The target is the sporulation protein YqfC from a Bacillota bacterium: MAKAFKGKLLQQLTNAFELPPDVVLNYPRITITGSVQLLMENHKGLILYEPDKIRIRTEQGEAVITGSHLKIDSLLSSEIRINGHIDGVQFLGSKG

The starting binder is a nanobody, numbered sequentially along its chain: EVQLVESGGGLVQAGGSLRLSCVASGITISSDVMAWYRQPPGNERDWVATILGDSTAYADSVKGRFTVSRDNAKNTLYLQMNSLEPEDTATYYCWDYNNKIWGQGTLVTVSS

The predicted pose of the binder on its target:
């Protein structure tokens, strides 16, 4: 069937392969190693880059990473990798 | 005096190509996080592409068609735009995340 709707097909594949809902719903996935490295997948671009604050756009709004000596190590379409001392992550934006 | 100056915009038919340049003066951009944004007529500025060292990221709408690059010897950021579509019509701006400065913009018009 060539006319399967994208949303329904994706949900069926997610269930069949046991994918997490965040992959299906286009949520950011953030992985933090200790307090020194943060990896963010499924980002929608960099908004602000300062040594104590990095703001990254998400589908739902923004993620705000706070800390000190923050540096972006890698900035790719699939992921952003941040090193430094991470104090916190705050999600901003509306819930649709 | 710190400036980013874009050039290379113009009128091009759909399917065509353009290369934009952003020349920096008063600062060195070789280690900065640099980006291209665009502002379609009557709309807000939208992110297009970002470069840091050898890593690059692109908005979904331009992936595979646009390439951001940098020539450190010329202190210049480039945007190679291929397979242009009328929806790519916008004023294109370069942005330096580290120094927080915008260029003046260069207009790209894609006609069909």

The site comprises two stretches of strand and loop on the target, His43 to Glu50 and Ile72 to Ser77. The binder's CDR1, CDR3 and framework meet the first, and its CDR2 meets the second. All structures and binding outcomes here are computational estimates, and none has been measured.

The first variant has threonine in place of Ser55 and arginine in place of both Tyr58 and Tyr97. The original residues hydrogen-bond to target Leu75, Ser77 and Leu46, respectively. As a result of these mutations, predicted affinity falls sharply. No reliable pose emerges, and the blame cannot be divided.

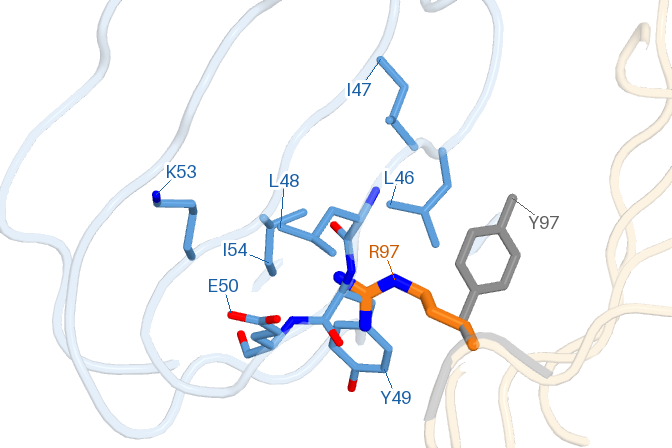
Arginine (orange) in place of Tyr97 (gray), laid onto the parent's pose near target Leu46 to Glu50 (blue). Here and below, any dashes link polar atoms that lie close in one sampled model; the text counts only contacts that most of the models share.

The next has glycine in place of Ser55, tyrosine in place of Thr56 and isoleucine in place of Tyr97. All three originals bond to target backbone, at Leu75 or Leu46. This binder is predicted to be far weaker than the parent sequence. Its pose is uncertain, though lost hydroxyl groups may contribute.

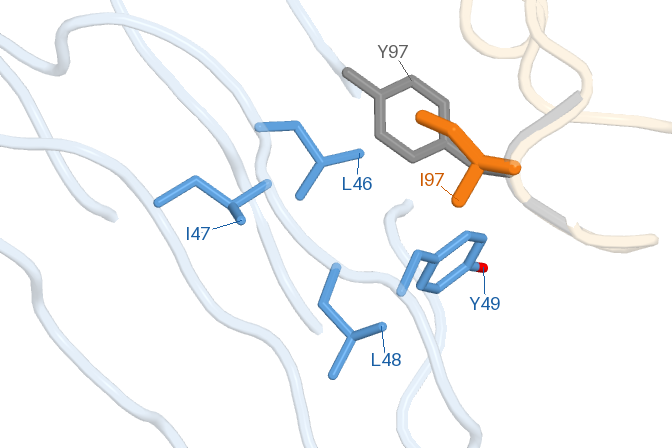
Isoleucine in place of Tyr97, laid onto the parent's pose near target Leu46 to Tyr49.

Leucine in place of Ser55 comes with proline in place of Ala57 and tryptophan in place of Asn98. The serine and alanine rest on target Leu75 and Leu76, while the asparagine grazes Tyr49. Computed affinity worsens greatly. No dependable contacts show why, but proline could distort the CDR2 backbone.

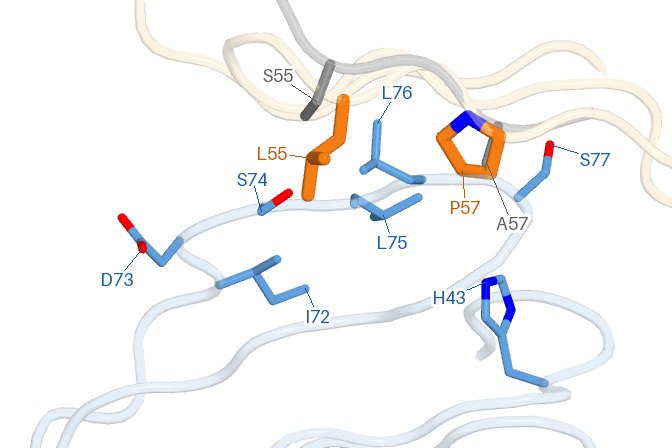
Leucine in place of Ser55 and proline in place of Ala57, overlaid near target Leu75 and Leu76.

Glycine in place of Lys100 alone changes a CDR3 residue that forms a salt bridge with target Glu50. The mutation seems to hurt predicted binding badly. The pose is unresolved, plausibly because the charge pair is gone and the loop more flexible.

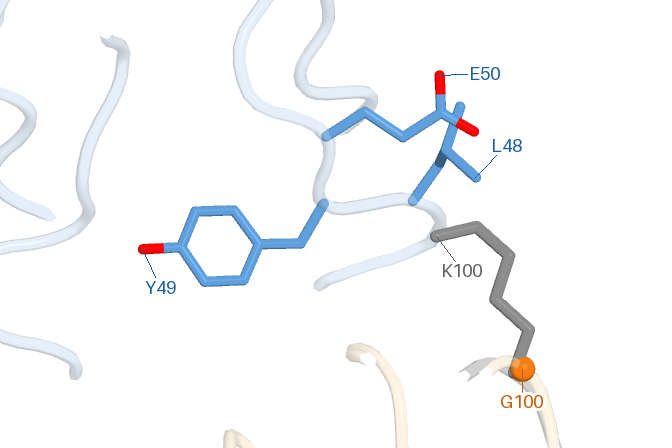
Glycine in place of Lys100, overlaid near target Glu50.

Isoleucine in place of Ser55 alters a residue that bonds to the backbone of target Leu75. As a result, expected affinity drops steeply. No clear pose forms, and a branched hydrocarbon probably suits this polar contact poorly, despite the leucines nearby.

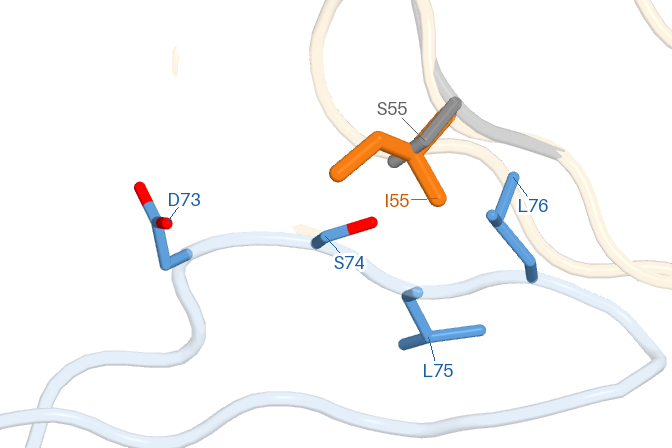
Isoleucine in place of Ser55, overlaid near target Leu75 and Leu76.

Another variant has asparagine in place of Val33, arginine in place of Ser55 and alanine in place of Asn98. The CDR1 valine lies against target Tyr49, which Asn98 only brushes, and the serine bonds to target Leu75. The binder is modelled as much weaker than the parent sequence. It has no settled pose to reveal which mutation matters.

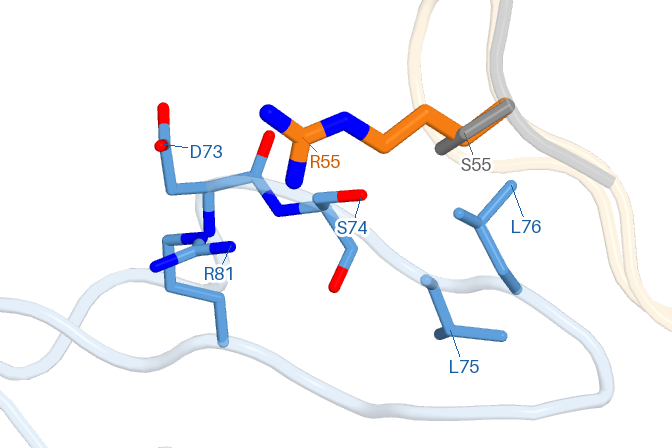
Arginine in place of Ser55, overlaid near target Asp73 to Leu76.

Isoleucine in place of Thr56 accompanies arginine in place of Ala57 and phenylalanine in place of Lys100. The first two originals contact target Leu75, and the lysine pairs with Glu50. Predicted affinity is far worse. The pose is doubtful, but phenylalanine cannot supply the salt bridge, which may be part of the cost.

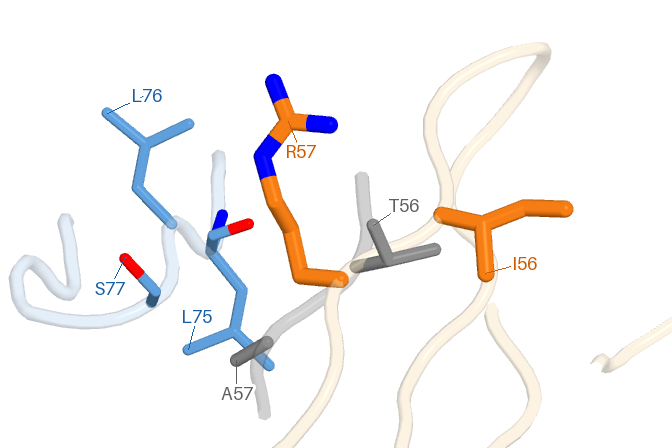
Arginine in place of Ala57 and isoleucine in place of Thr56, near target Leu75 to Ser77.

Next come methionine in place of Leu52, asparagine in place of Ser55 and glycine in place of Tyr58. The leucine touches target Ile72, the serine bonds to Leu75, and the tyrosine's backbone bonds to Ser77. Together the mutations seem to help predicted binding, and this variant becomes the parent sequence. Met52 reaches target Ser74 and Leu75 as well as Ile72, while Asn55 and Gly58 keep the existing bonds. Broader packing by the flexible methionine is a plausible reason, although no mutation is isolated.

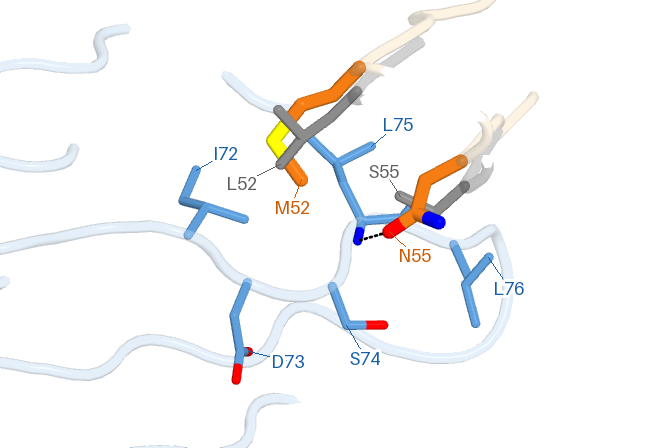
Asparagine in place of Ser55 and methionine in place of Leu52, near target Ile72 to Leu76.

Aspartate in place of Asn55 adds a charge to a residue that bonds to target Leu75 and lies against it and Leu76. As a result, predicted affinity increases, and the mutation joins the parent sequence. The contacts are unchanged and do not explain the gain. A carboxylate may simply accept a hydrogen bond from the backbone better than an amide does.

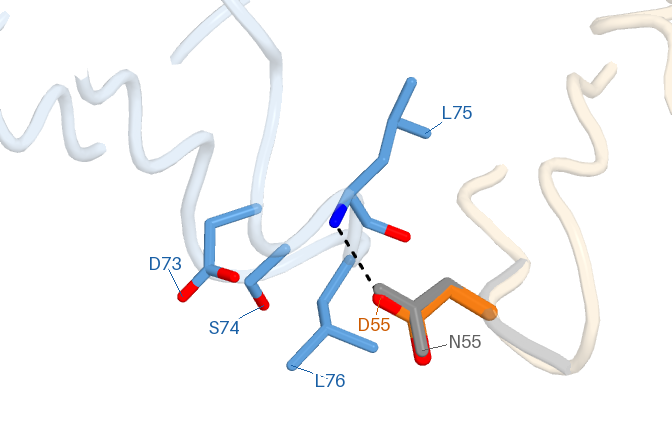
Aspartate in place of Asn55, near target Asp73 to Leu76.

Threonine in place of Asp55 is combined with phenylalanine in place of Gly58 and glutamine in place of Tyr97. The originals bond to target Leu75, Ser77 and Leu46, with the tyrosine now resting on Leu46 and Ile47. This binder is expected to be far weaker than its parent. No pose is trustworthy, though losing the carboxylate or the tyrosine ring could matter.

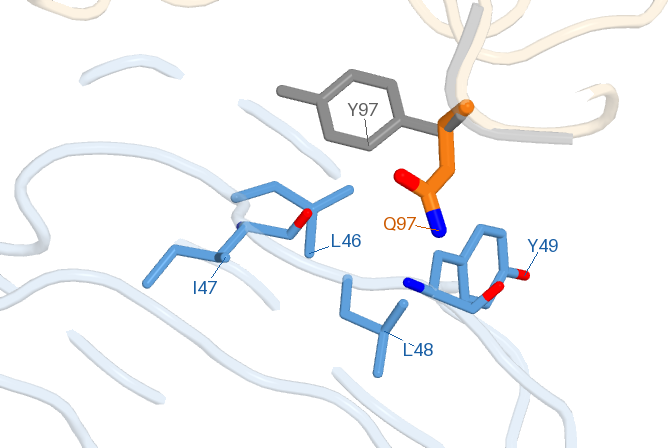
Glutamine in place of Tyr97, overlaid near target Leu46 and Ile47.

The following variant has leucine in place of Ala57, alanine in place of Gly58 and methionine in place of Tyr97. The CDR2 pair meets target Leu75 to Ser77, and the tyrosine bonds to Leu46. Computed affinity declines severely. The pose is undetermined, and both crowding in CDR2 and the missing hydroxyl are possible causes.

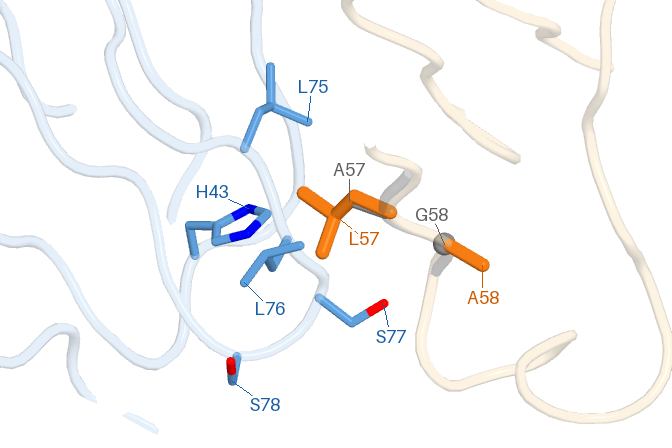
Leucine in place of Ala57 and alanine in place of Gly58, overlaid near target Leu75 to Ser77.

Glutamine in place of Thr50, asparagine in place of Ala57 and serine in place of Lys100 alter two neighbours of target Leu75 and the partner of Glu50. The set seems very harmful to predicted binding. No firm pose results, perhaps because larger polar groups face a leucine and the salt bridge is lost.

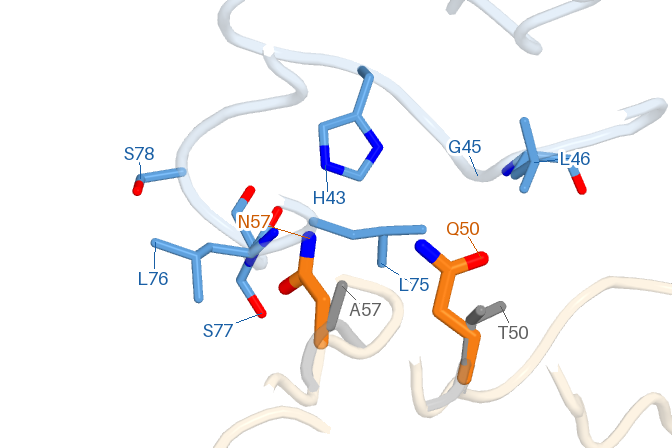
Asparagine in place of Ala57 and glutamine in place of Thr50, overlaid near target Leu75 and Leu76.

Proline in place of Met52 comes with glycine in place of Asp55 and isoleucine in place of Thr56. The methionine and aspartate both engage target Leu75, which the threonine now only skims. With these mutations, modelled affinity falls steeply. The contacts are uncertain, but proline and glycine could reshape CDR2.

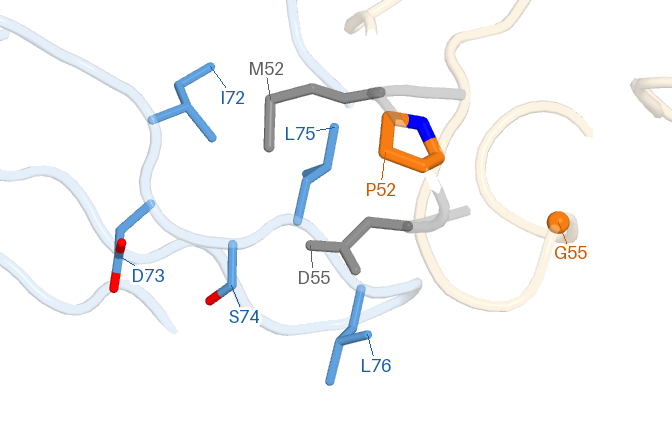
Proline in place of Met52 and glycine in place of Asp55, near target Ile72 to Leu76.

Phenylalanine in place of Met52 changes only the side chain spanning target Ile72, Ser74 and Leu75. The binder is predicted to be much weaker than the parent sequence. Phe52 touches Ile72 alone, suggesting that a rigid ring cannot follow this surface as methionine does.

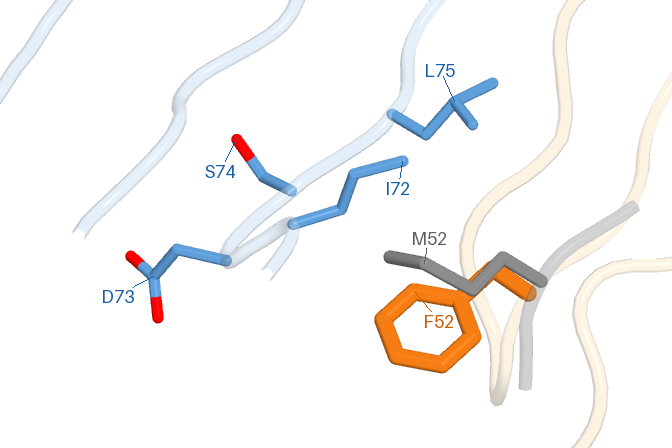
Phenylalanine in place of Met52, near target Ile72 to Leu75.

Methionine in place of Asp55 exchanges a hydrogen-bond partner of target Leu75. Predicted affinity worsens greatly. Met55 makes no such bond and lies against target Ser74, which binder Met52 no longer reaches, while binder Trp47 picks up target His43. As with isoleucine, hydrophobic bulk appears unable to replace the polar contact.

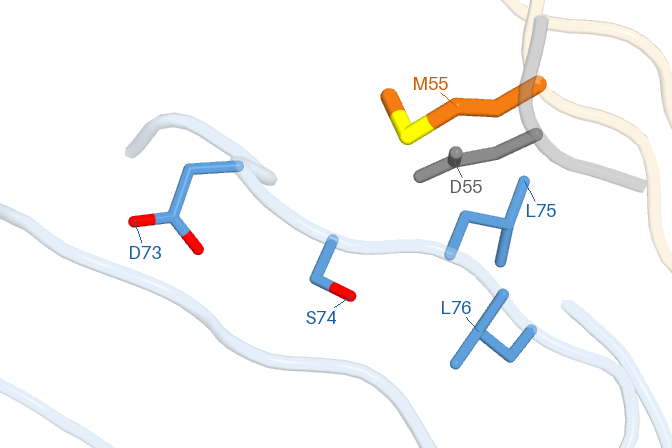
Methionine in place of Asp55, near target Asp73 to Leu76.

Leucine in place of Met52 and serine in place of Asp55 restore two starting residues, alongside aspartate in place of Ala57. All three positions touch target Leu75 in the parent. The combination seems to hurt computed binding severely. With no reliable pose, the cost of the reversions cannot be separated from that of a charge beside the target's leucines.

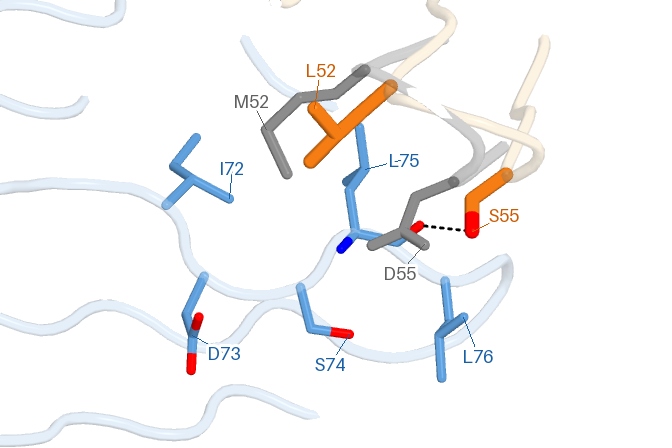
Leucine in place of Met52 and serine in place of Asp55, near target Ile72 to Leu76.

Leucine in place of Met52 and aspartate in place of Ala57, both beside target Leu75, now accompany serine in place of Asp54, which has no steady target contact. As a result, predicted affinity decreases sharply. The pose is unclear, but keeping Asp55 is evidently not enough to offset these mutations.

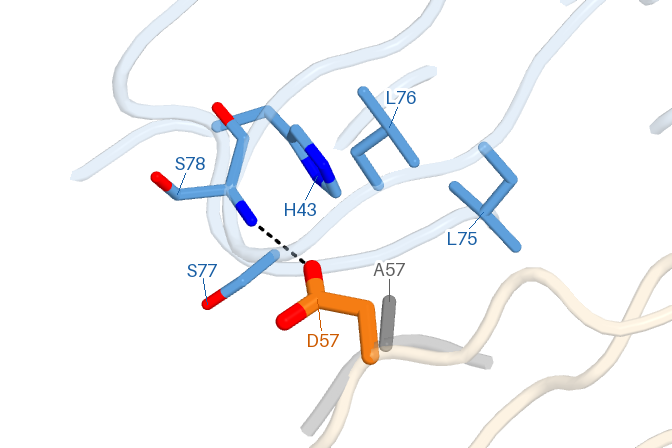
Aspartate in place of Ala57, near target Leu75 to Ser78.

Valine in place of Thr50 swaps a hydroxyl for a methyl in a residue lying against target Leu75. This binder is modelled as far weaker than the parent sequence. No clear pose explains it, but the similar shapes suggest that the hydroxyl matters, perhaps to the binder's own structure.

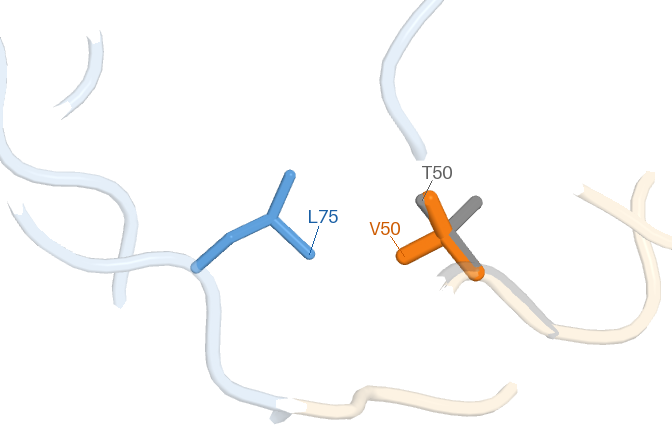
Valine in place of Thr50, overlaid near target Leu75.

Glycine in place of Asp54 joins serine in place of Asp55 and arginine in place of Lys100. The first original has no stable partner, while the others engage target Leu75 and Glu50. Expected affinity is much worse. The pose is unresolved, and although arginine keeps the positive charge, its shape or the loss of either aspartate could be responsible.

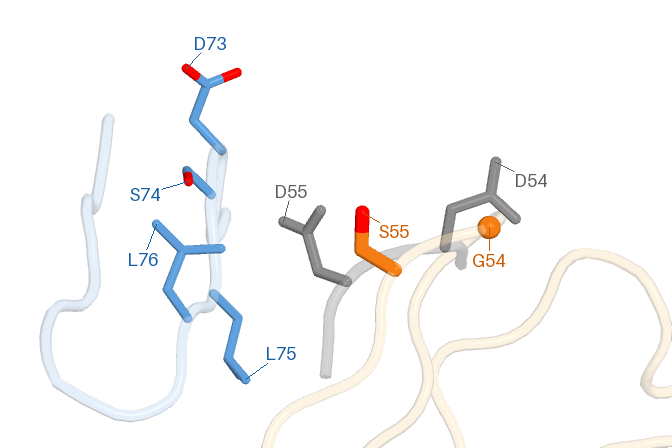
Serine in place of Asp55 and glycine in place of Asp54, near target Asp73 to Leu76.

The best design has methionine in place of Leu52, aspartate in place of Ser55 and glycine in place of Tyr58: EVQLVESGGGLVQAGGSLRLSCVASGITISSDVMAWYRQPPGNERDWVATIMGDDTAGADSVKGRFTVSRDNAKNTLYLQMNSLEPEDTATYYCWDYNNKIWGQGTLVTVSS

Its predicted binding is far better than that of the starting binder, although the interface is modelled with only moderate confidence.

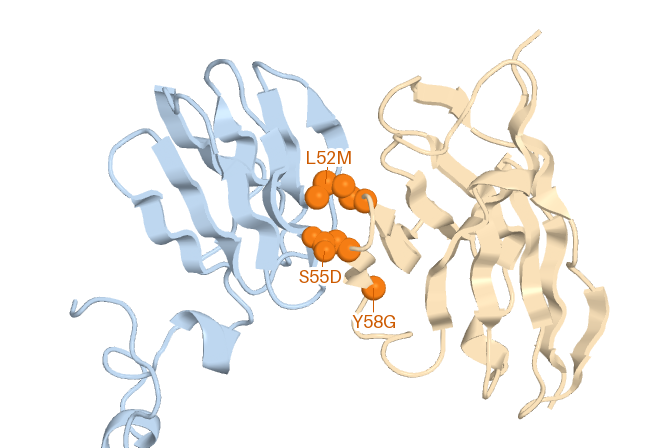
The whole final complex, with the target pale blue, the binder pale orange and the mutated side chains as orange spheres.

The predictions favor a binder whose CDR2 fits closely around target Leu75. They prefer flexible methionine at binder position 52 and a short hydrogen-bonding side chain at 55, with aspartate the best of those tried. Threonine stays at 50 and alanine at 57, though the latter is only ever changed alongside other residues. Position 58 bonds through its backbone and can be glycine.

On the other stretch of the site, the favored model has binder Tyr37 and Tyr97 bonding to the backbone of target Leu46, binder Val33 against target Tyr49, and binder Trp47 against target Lys44 and Gly45. Binder Lys100 and Asp60 form salt bridges with target Glu50 and Lys44, respectively. The clearest changes to avoid, each predicted to be costly by itself, are a bulky hydrophobic residue at 55, phenylalanine at 52, valine at 50 and glycine at 100.